The target was 7,8-dihydroneopterin aldolase from Acidobacteriota, possibly a single domain of it: MDQVILSGARLQARIGVTEQERAQPQELVVDVELAVDTREAARTDDLRFSIDYAAVWRKLESVAGLQPYALVETLAERIAAAILEEFPAEAVRVLVRKPGALRSERVDWAGVGITRRRGD

The starting design was an 89-residue minibinder: SRIKKKVKKELKKLFKEFFKDDKKLYKKYKKEFEKIVKKAIKNPKKLSKFYFKLARLYIKVAKEMGISEEKVENYMRKVWKILRKLEKA

Backbone model:
């Protein structure tokens, strides 16, 4: 299945299991892949047959800023639900990366990747 | 089902509204519209496909009527919200 992809979206989110972590926004890196047949958009060269990346970006910002989150799993789930609610994609894959999560130079980031389909 | 009937009615109302008072032009496209909606109702796991089929139809009508791209986009957002109700059917 073809995909519309937003890769490396840098989002500010109040995230972490402790109130201290959630007190200040932290930068997360998010990728989303929206499953959609892109052939008609390509044939017509018309955005109305695809999914607008800018609209997806604005939705990611909205969800990340809506509330504090304890877990990246929760944020990823909320992003997937919001995307499937607003955009005509068949499925969405979401990767949320929290750089420096382990405070270790041997691990660059920790995170979660999920896939959600309509009717799941 | 009650949800399927409601979705059909809401989509028809929205499509008919797009033509304003041009009943002859609505009648020209009515059969194509009804065919797409009938298939969407039978295949609620493929709503993205039918959303884009409806988008093609709205764009075709908009070209004939001189309706702006912005208005088409507004109507298609409403179409998507209505189609999604089929996931609850």
């Amino acid at each position: 299945m073809d995909q519309v992809i937003l890769s490396g979206a840098r989002l500010q989110a109040r995230i972490g299991v402790t109130e201290q972590e959630r007190a200040q926004p932290q930068e997360l890196v998010v990728d989303v892949e929206l499953a959609v047949d892109t052939r008609e958009a390509a044939r017509t060269d018309d955005l109305r047959f695809s999914i607008d990346y800018a609209a997806v970006w604005r939705k990611l910002e909205s969800v990340a800023g809506l509330q504090p989150y304890a877990l990246v799993e929760t944020l990823a789930e909320r992003i997937a639900a919001a995307i499937l609610e607003e955009f005509p994609a068949e499925a969405v894959r979401v990767l949320v990366r929290k750089p420096g999560a382990l405070r270790s130079e041997r691990v660059d980031w920790a995170g979660v990747g999920i896939t959600r389909r309509r009717g799941d | 089902s009650r949800i399927k009937k409601k979705v059909k009615k809401e989509l028809k109302k929205l499509f008919k509204e797009f033509f304003k008072d041009d009943k002859k032009l609505y009648k020209k496209y009515k059969k194509e519209f009804e065919k797409i909606v009938k298939k969407a109702i039978k295949n609620p796991k493929k709503l993205s496909k039918f959303y884009f089929k409806l988008a093609r139809l709205y764009i075709k009508v908009a070209k004939e009527m001189g309706i702006s791209e912005e208005k088409v986009e507004n109507y298609m957002r409403k179409v998507w919200k209505i189609l999604r109700k089929l996931e609850k059917a």

All structures and binding outcomes here were computed by prediction, and none was measured at the bench.

The site took in the target's loop around Arg48 and Phe49, nearby Glu40, the stretch from Glu85 to Glu90, and Arg118. On the binder's third helix, Tyr51 and Phe52 rested on target Pro88, Arg56 paired with Glu40, and Ile59 lay against Arg48 and Phe49. From the fourth helix, Trp80 covered target Glu86 through Pro88, and Glu87 paired with Arg118.

## Design 1

Y51R, E73D and E87Q together lowered predicted affinity relative to the start. Binder Tyr51 had rested on target Pro88, and Glu87 had formed a salt bridge with Arg118. Losing the ring or the charge could have mattered, but no reliable pose emerged to say which.

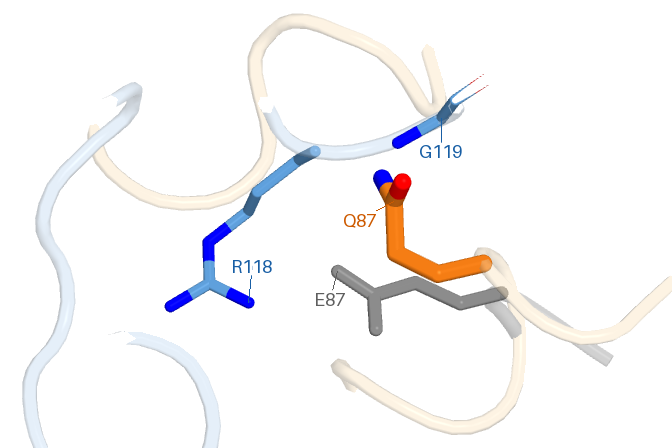
E87Q beside target Arg118 and Gly119, with the old side chain gray, the new one orange and the target's residues blue. Here and below, any dashes link polar atoms that lie close in one sampled model; the text counts only contacts that most of the models share.

## Design 2

E69A, E73P and R84M also underperformed the start in silico. The binder's two glutamates had been near target Arg48, and its Arg84 against Glu85. Proline may have disturbed the fourth helix, though the pose was too uncertain to tell.

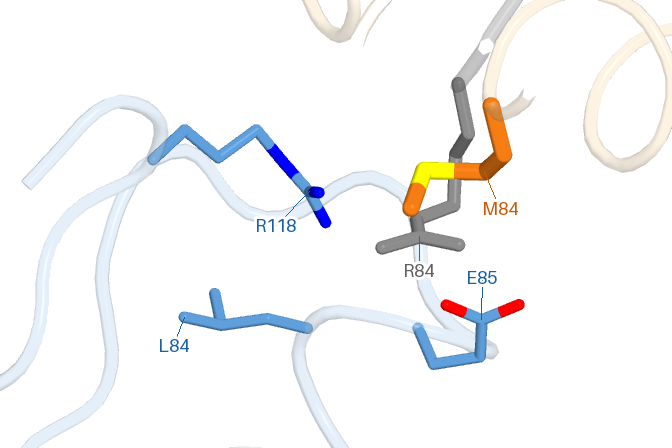
R84M with target Leu84, Glu85 and Arg118.

## Design 3

F52E was predicted to weaken binding sharply. Binder Phe52 had nestled among target Val36, Phe49, Ser50 and Pro88. The mutant could not be placed confidently, but a negative charge probably suited neither that patch nor the target's nearby Asp37 and Glu40.

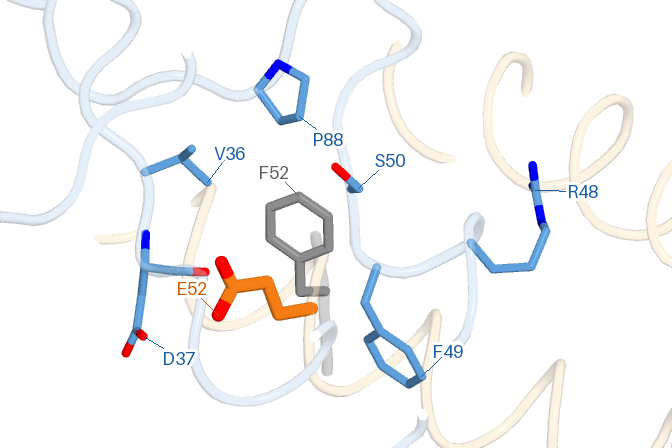
F52E with target Val36, Asp37, Phe49, Ser50 and Pro88.

## Design 4

I59V raised predicted affinity and became the current lead. Valine kept isoleucine's contacts with target Arg48 and Phe49, while binder Ala55 now reached Phe49 and Glu87 stopped packing against Arg118. The smaller hydrophobic side chain may have let the helix settle closer.

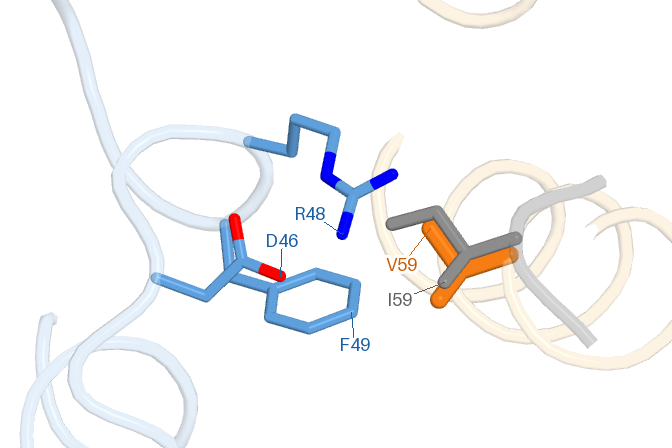
I59V with target Asp46, Arg48 and Phe49.

## Design 5

A55R scored far below the current lead. Binder Ala55 had sat directly against target Phe49, and with arginine there was no trustworthy pose. The long side chain probably lacked room.

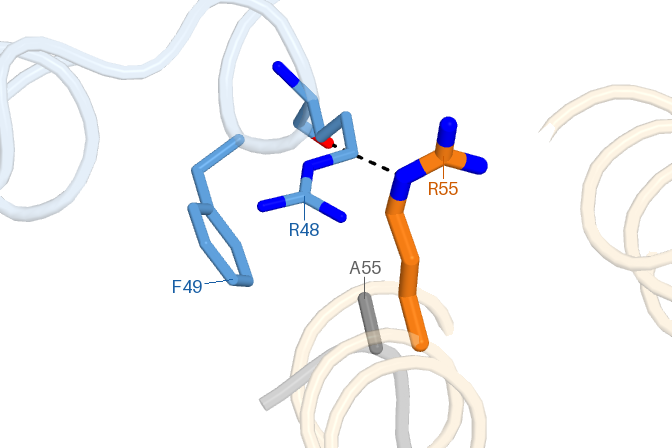
A55R with target Arg48 and Phe49.

## Design 6

S48V, F52R and V72T made a better predicted binder, and all were carried forward. Binder Val48 traded serine's backbone hydrogen bond to target Pro88 for packing against it. Arg52 gave up phenylalanine's contacts and hydrogen-bonded to the backbone of target Asp37. Thr72, Glu73 and Met76 closed in on target Arg48. No mutation could be credited alone, but position 52 evidently did not require a ring.

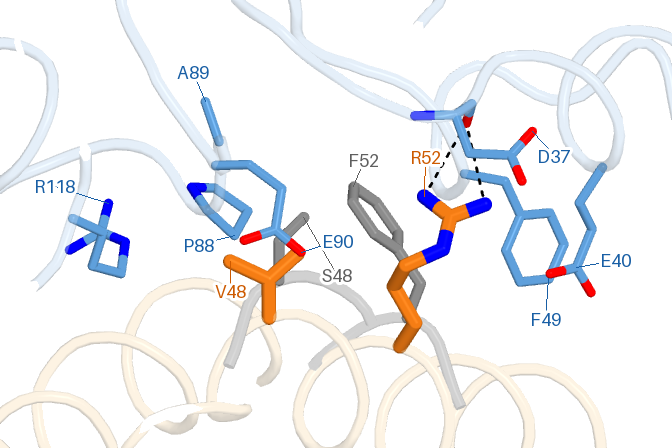
F52R and S48V with target Asp37, Glu40, Phe49, Pro88 and Glu90.

## Design 7

A55R, now on the new lead, again gave much lower predicted affinity. Where alanine had only grazed target Phe49, arginine lay against it and hydrogen-bonded to the backbone of Arg48. However, binder Thr72, Glu73 and Met76 all lost their packing on Arg48, suggesting that the extra bulk displaced the fourth helix.

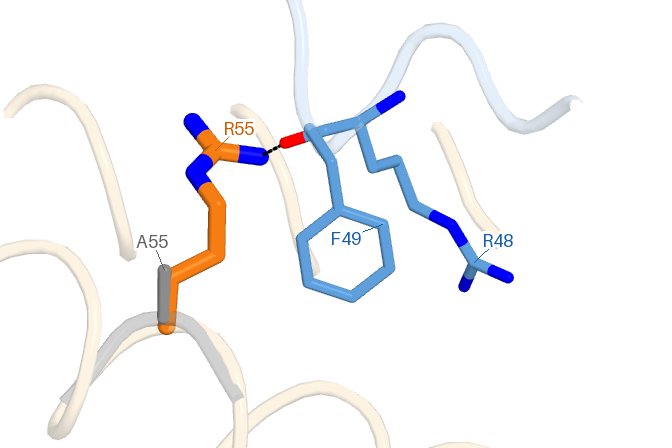
A55R with target Arg48 and Phe49.

## Design 8

With E69D, E73R and E87A, the design was a much poorer predicted binder. Binder Asp69 gained a salt bridge to target Arg48, but Arg73 brought a positive charge against that same residue, and Ala87 lost the pairing with Arg118. Either cost might have outweighed the gain.

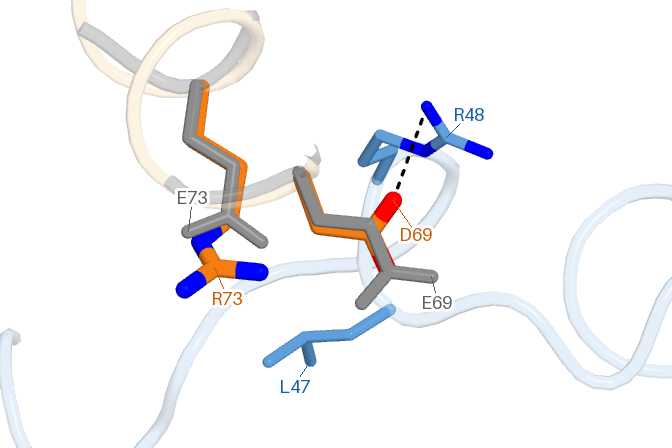
E69D and E73R with target Leu47 and Arg48.

## Design 9

F33G left predicted affinity about the same, and the current lead stayed. This position on the binder's second helix made no lasting contact with the target as either residue.

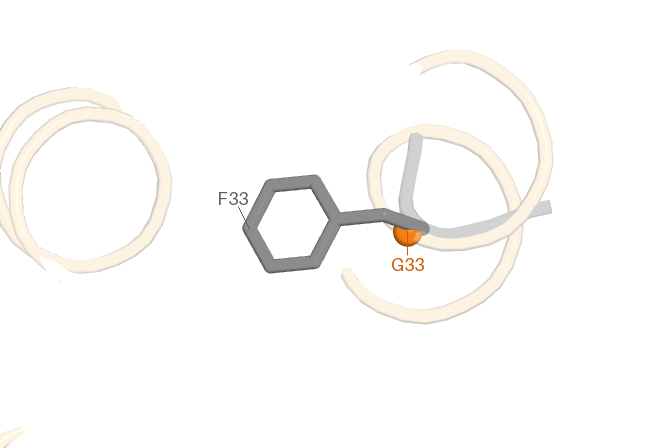
F33G, with no target residue near enough to draw.

## Design 10

V48A, R56G and E87S underperformed the current lead by a wide margin. Binder Ala48 still met target Pro88, but Gly56 lost the salt bridge to Glu40 and most contact with Phe49, and Ser87 let go of Arg118. New polar bonds from binder Trp80 and Arg84 to target Glu86 apparently could not compensate.

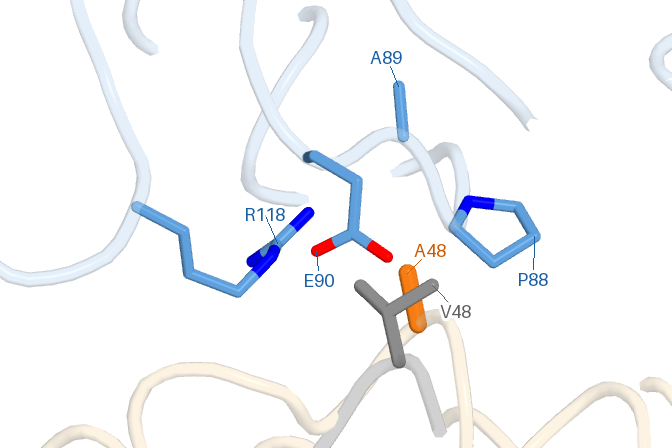
V48A with target Pro88, Ala89, Glu90 and Arg118.

## Design 11

L47I, R52Q and M76L scored level with the current lead and were not kept. Binder Gln52 lost the hydrogen bond to target Asp37, Leu76 only brushed Arg48, and Ile47 just reached Arg118. New packing of binder Val48 on Arg118 and Ala55 on Phe49 may have offset the losses.

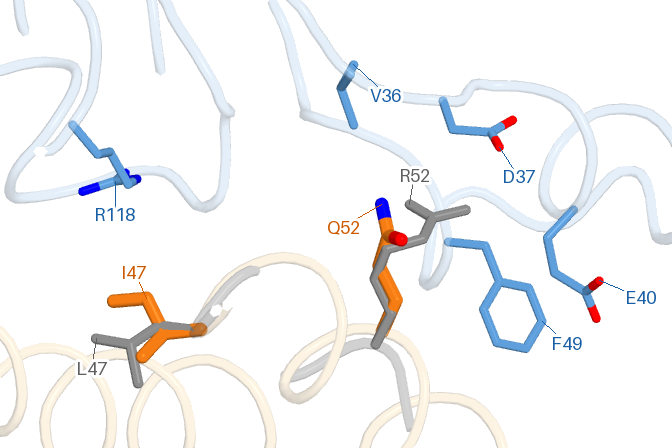
R52Q and L47I with target Val36, Asp37, Glu40, Phe49 and Arg118.

## Design 12

K53E, K63D and E73I were predicted to strengthen binding, and this design became the current lead. At binder position 63, a lysine at the edge of target Arg48 became an aspartate that formed a salt bridge with it. Ile73 packed against target Leu47 as well as Arg48, binder Arg77 paired with target Asp52, and Glu53 stayed out of the interface. Better matching of both charge and nonpolar surface plausibly helped, though the contributions were not separated.

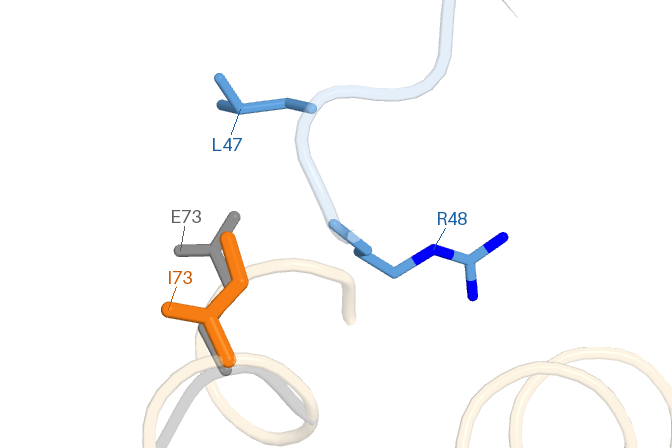
E73I with target Leu47 and Arg48.

## Design 13

Predicted affinity was lower with E69F. Phenylalanine kept the contacts with target Leu47 and Arg48 and removed a like-charge approach to Asp46, so the contacts did not explain the decline. The glutamate's charge may have been useful near Arg48.

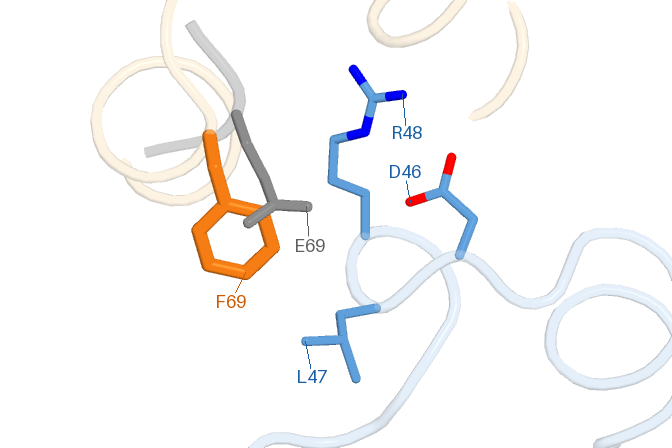
E69F with target Asp46, Leu47 and Arg48.

## Design 14

V59D weakened predicted binding greatly. The aspartate formed a salt bridge with target Arg48, but lost valine's packing on Phe49 and came close to negatively charged Asp46. Meanwhile binder Asp63 and Glu69 lost their hold on Arg48. The new bridge seemed merely to replace an existing one, at the cost of a hydrophobic contact.

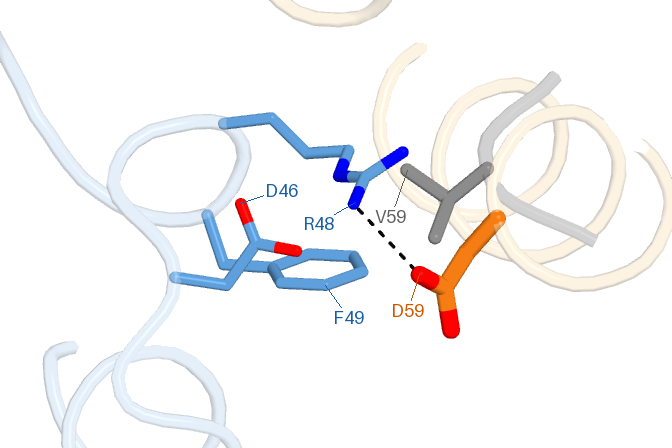
V59D with target Asp46, Arg48 and Phe49.

## Design 15

A55L, A62Q and E87S scored well below the current lead. Binder Leu55 pressed against target Arg48 and Phe49, and Gln62 hydrogen-bonded to Arg48, but Ser87 lost Arg118. Binder Glu69 and Ile73 also came away from target Leu47, and Met76 from Arg48. This resembled the displacement with A55R, although leucine was not tested alone.

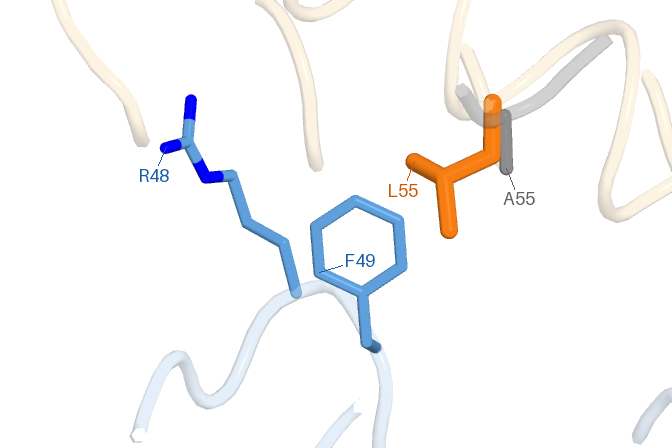
A55L with target Arg48 and Phe49.

## Design 16

Y51K, R56E and E69D gave a far poorer predicted binder. Binder Lys51 still touched target Pro88, and Asp69 gained a salt bridge to Arg48 while leaving Leu47. Glu56 faced target Glu40 with a like charge where arginine had paired with it, a likely contributor to the drop.

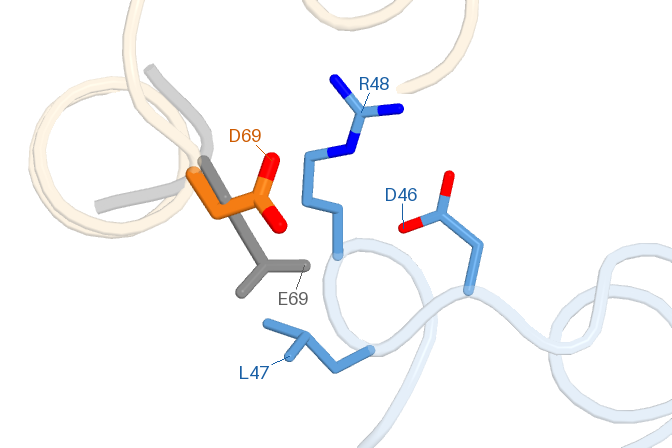
E69D with target Asp46, Leu47 and Arg48.

## Design 17

V48A, R56K and D63S lowered predicted affinity steeply. Binder Lys56 preserved arginine's contacts and Ala48 stayed on target Pro88, but Ser63 lost the salt bridge to Arg48. Binder Arg77 parted from target Asp52, and Arg52 swapped Asp37 for Glu90. These rearrangements may have been costly, but no single mutation could be blamed.

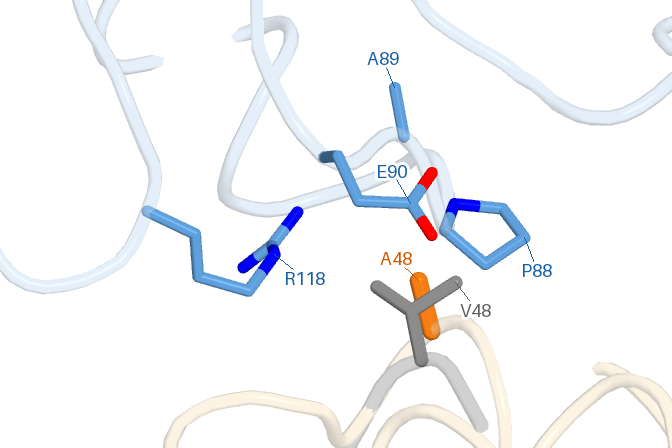
V48A with target Pro88, Ala89, Glu90 and Arg118.

## The overall best

Design 12 finished as the best, with a confidently modelled interface and predicted affinity far above the start. It carried S48V, F52R, K53E, I59V, K63D, V72T and E73I: SRIKKKVKKELKKLFKEFFKDDKKLYKKYKKEFEKIVKKAIKNPKKLVKFYRELARLYVKVADEMGISEEKTINYMRKVWKILRKLEKA

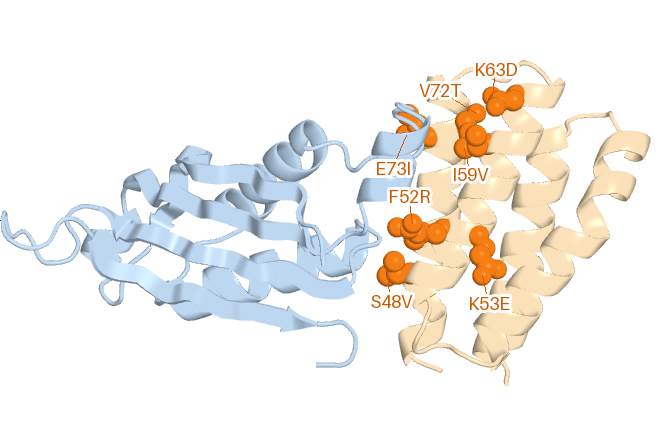
The final complex, with the target pale blue, the binder pale orange and side chains that differ from the start as orange spheres.

## What this target wants

Around the target's Leu47, Arg48 and Phe49, the predictions favored close packing: a small hydrophobic valine at binder position 59, alanine at 55, and Thr72, Ile73 and Met76 alongside. Negative charge fitted at binder positions 63 and 69, flanking Arg48.

Facing target Asp37 and Glu40, they favored arginines at binder positions 52 and 56, although a design with Gln52 did about as well. The best design also covered target Pro88 with Val48, Tyr51 and Trp80, hydrogen-bonded to the backbone of Glu85 through Trp80 and Arg84, and paired Arg77 with target Asp52 and Glu87 with target Arg118. Trp80 was never varied, and every design that replaced Arg56 or Glu87 fared worse, though always with other mutations present.

The predictions argued against bulk at binder position 55, an acid at 52 or 59, and phenylalanine at 69. They also gave little reason to add a hydrogen bond or salt bridge where it displaced existing packing.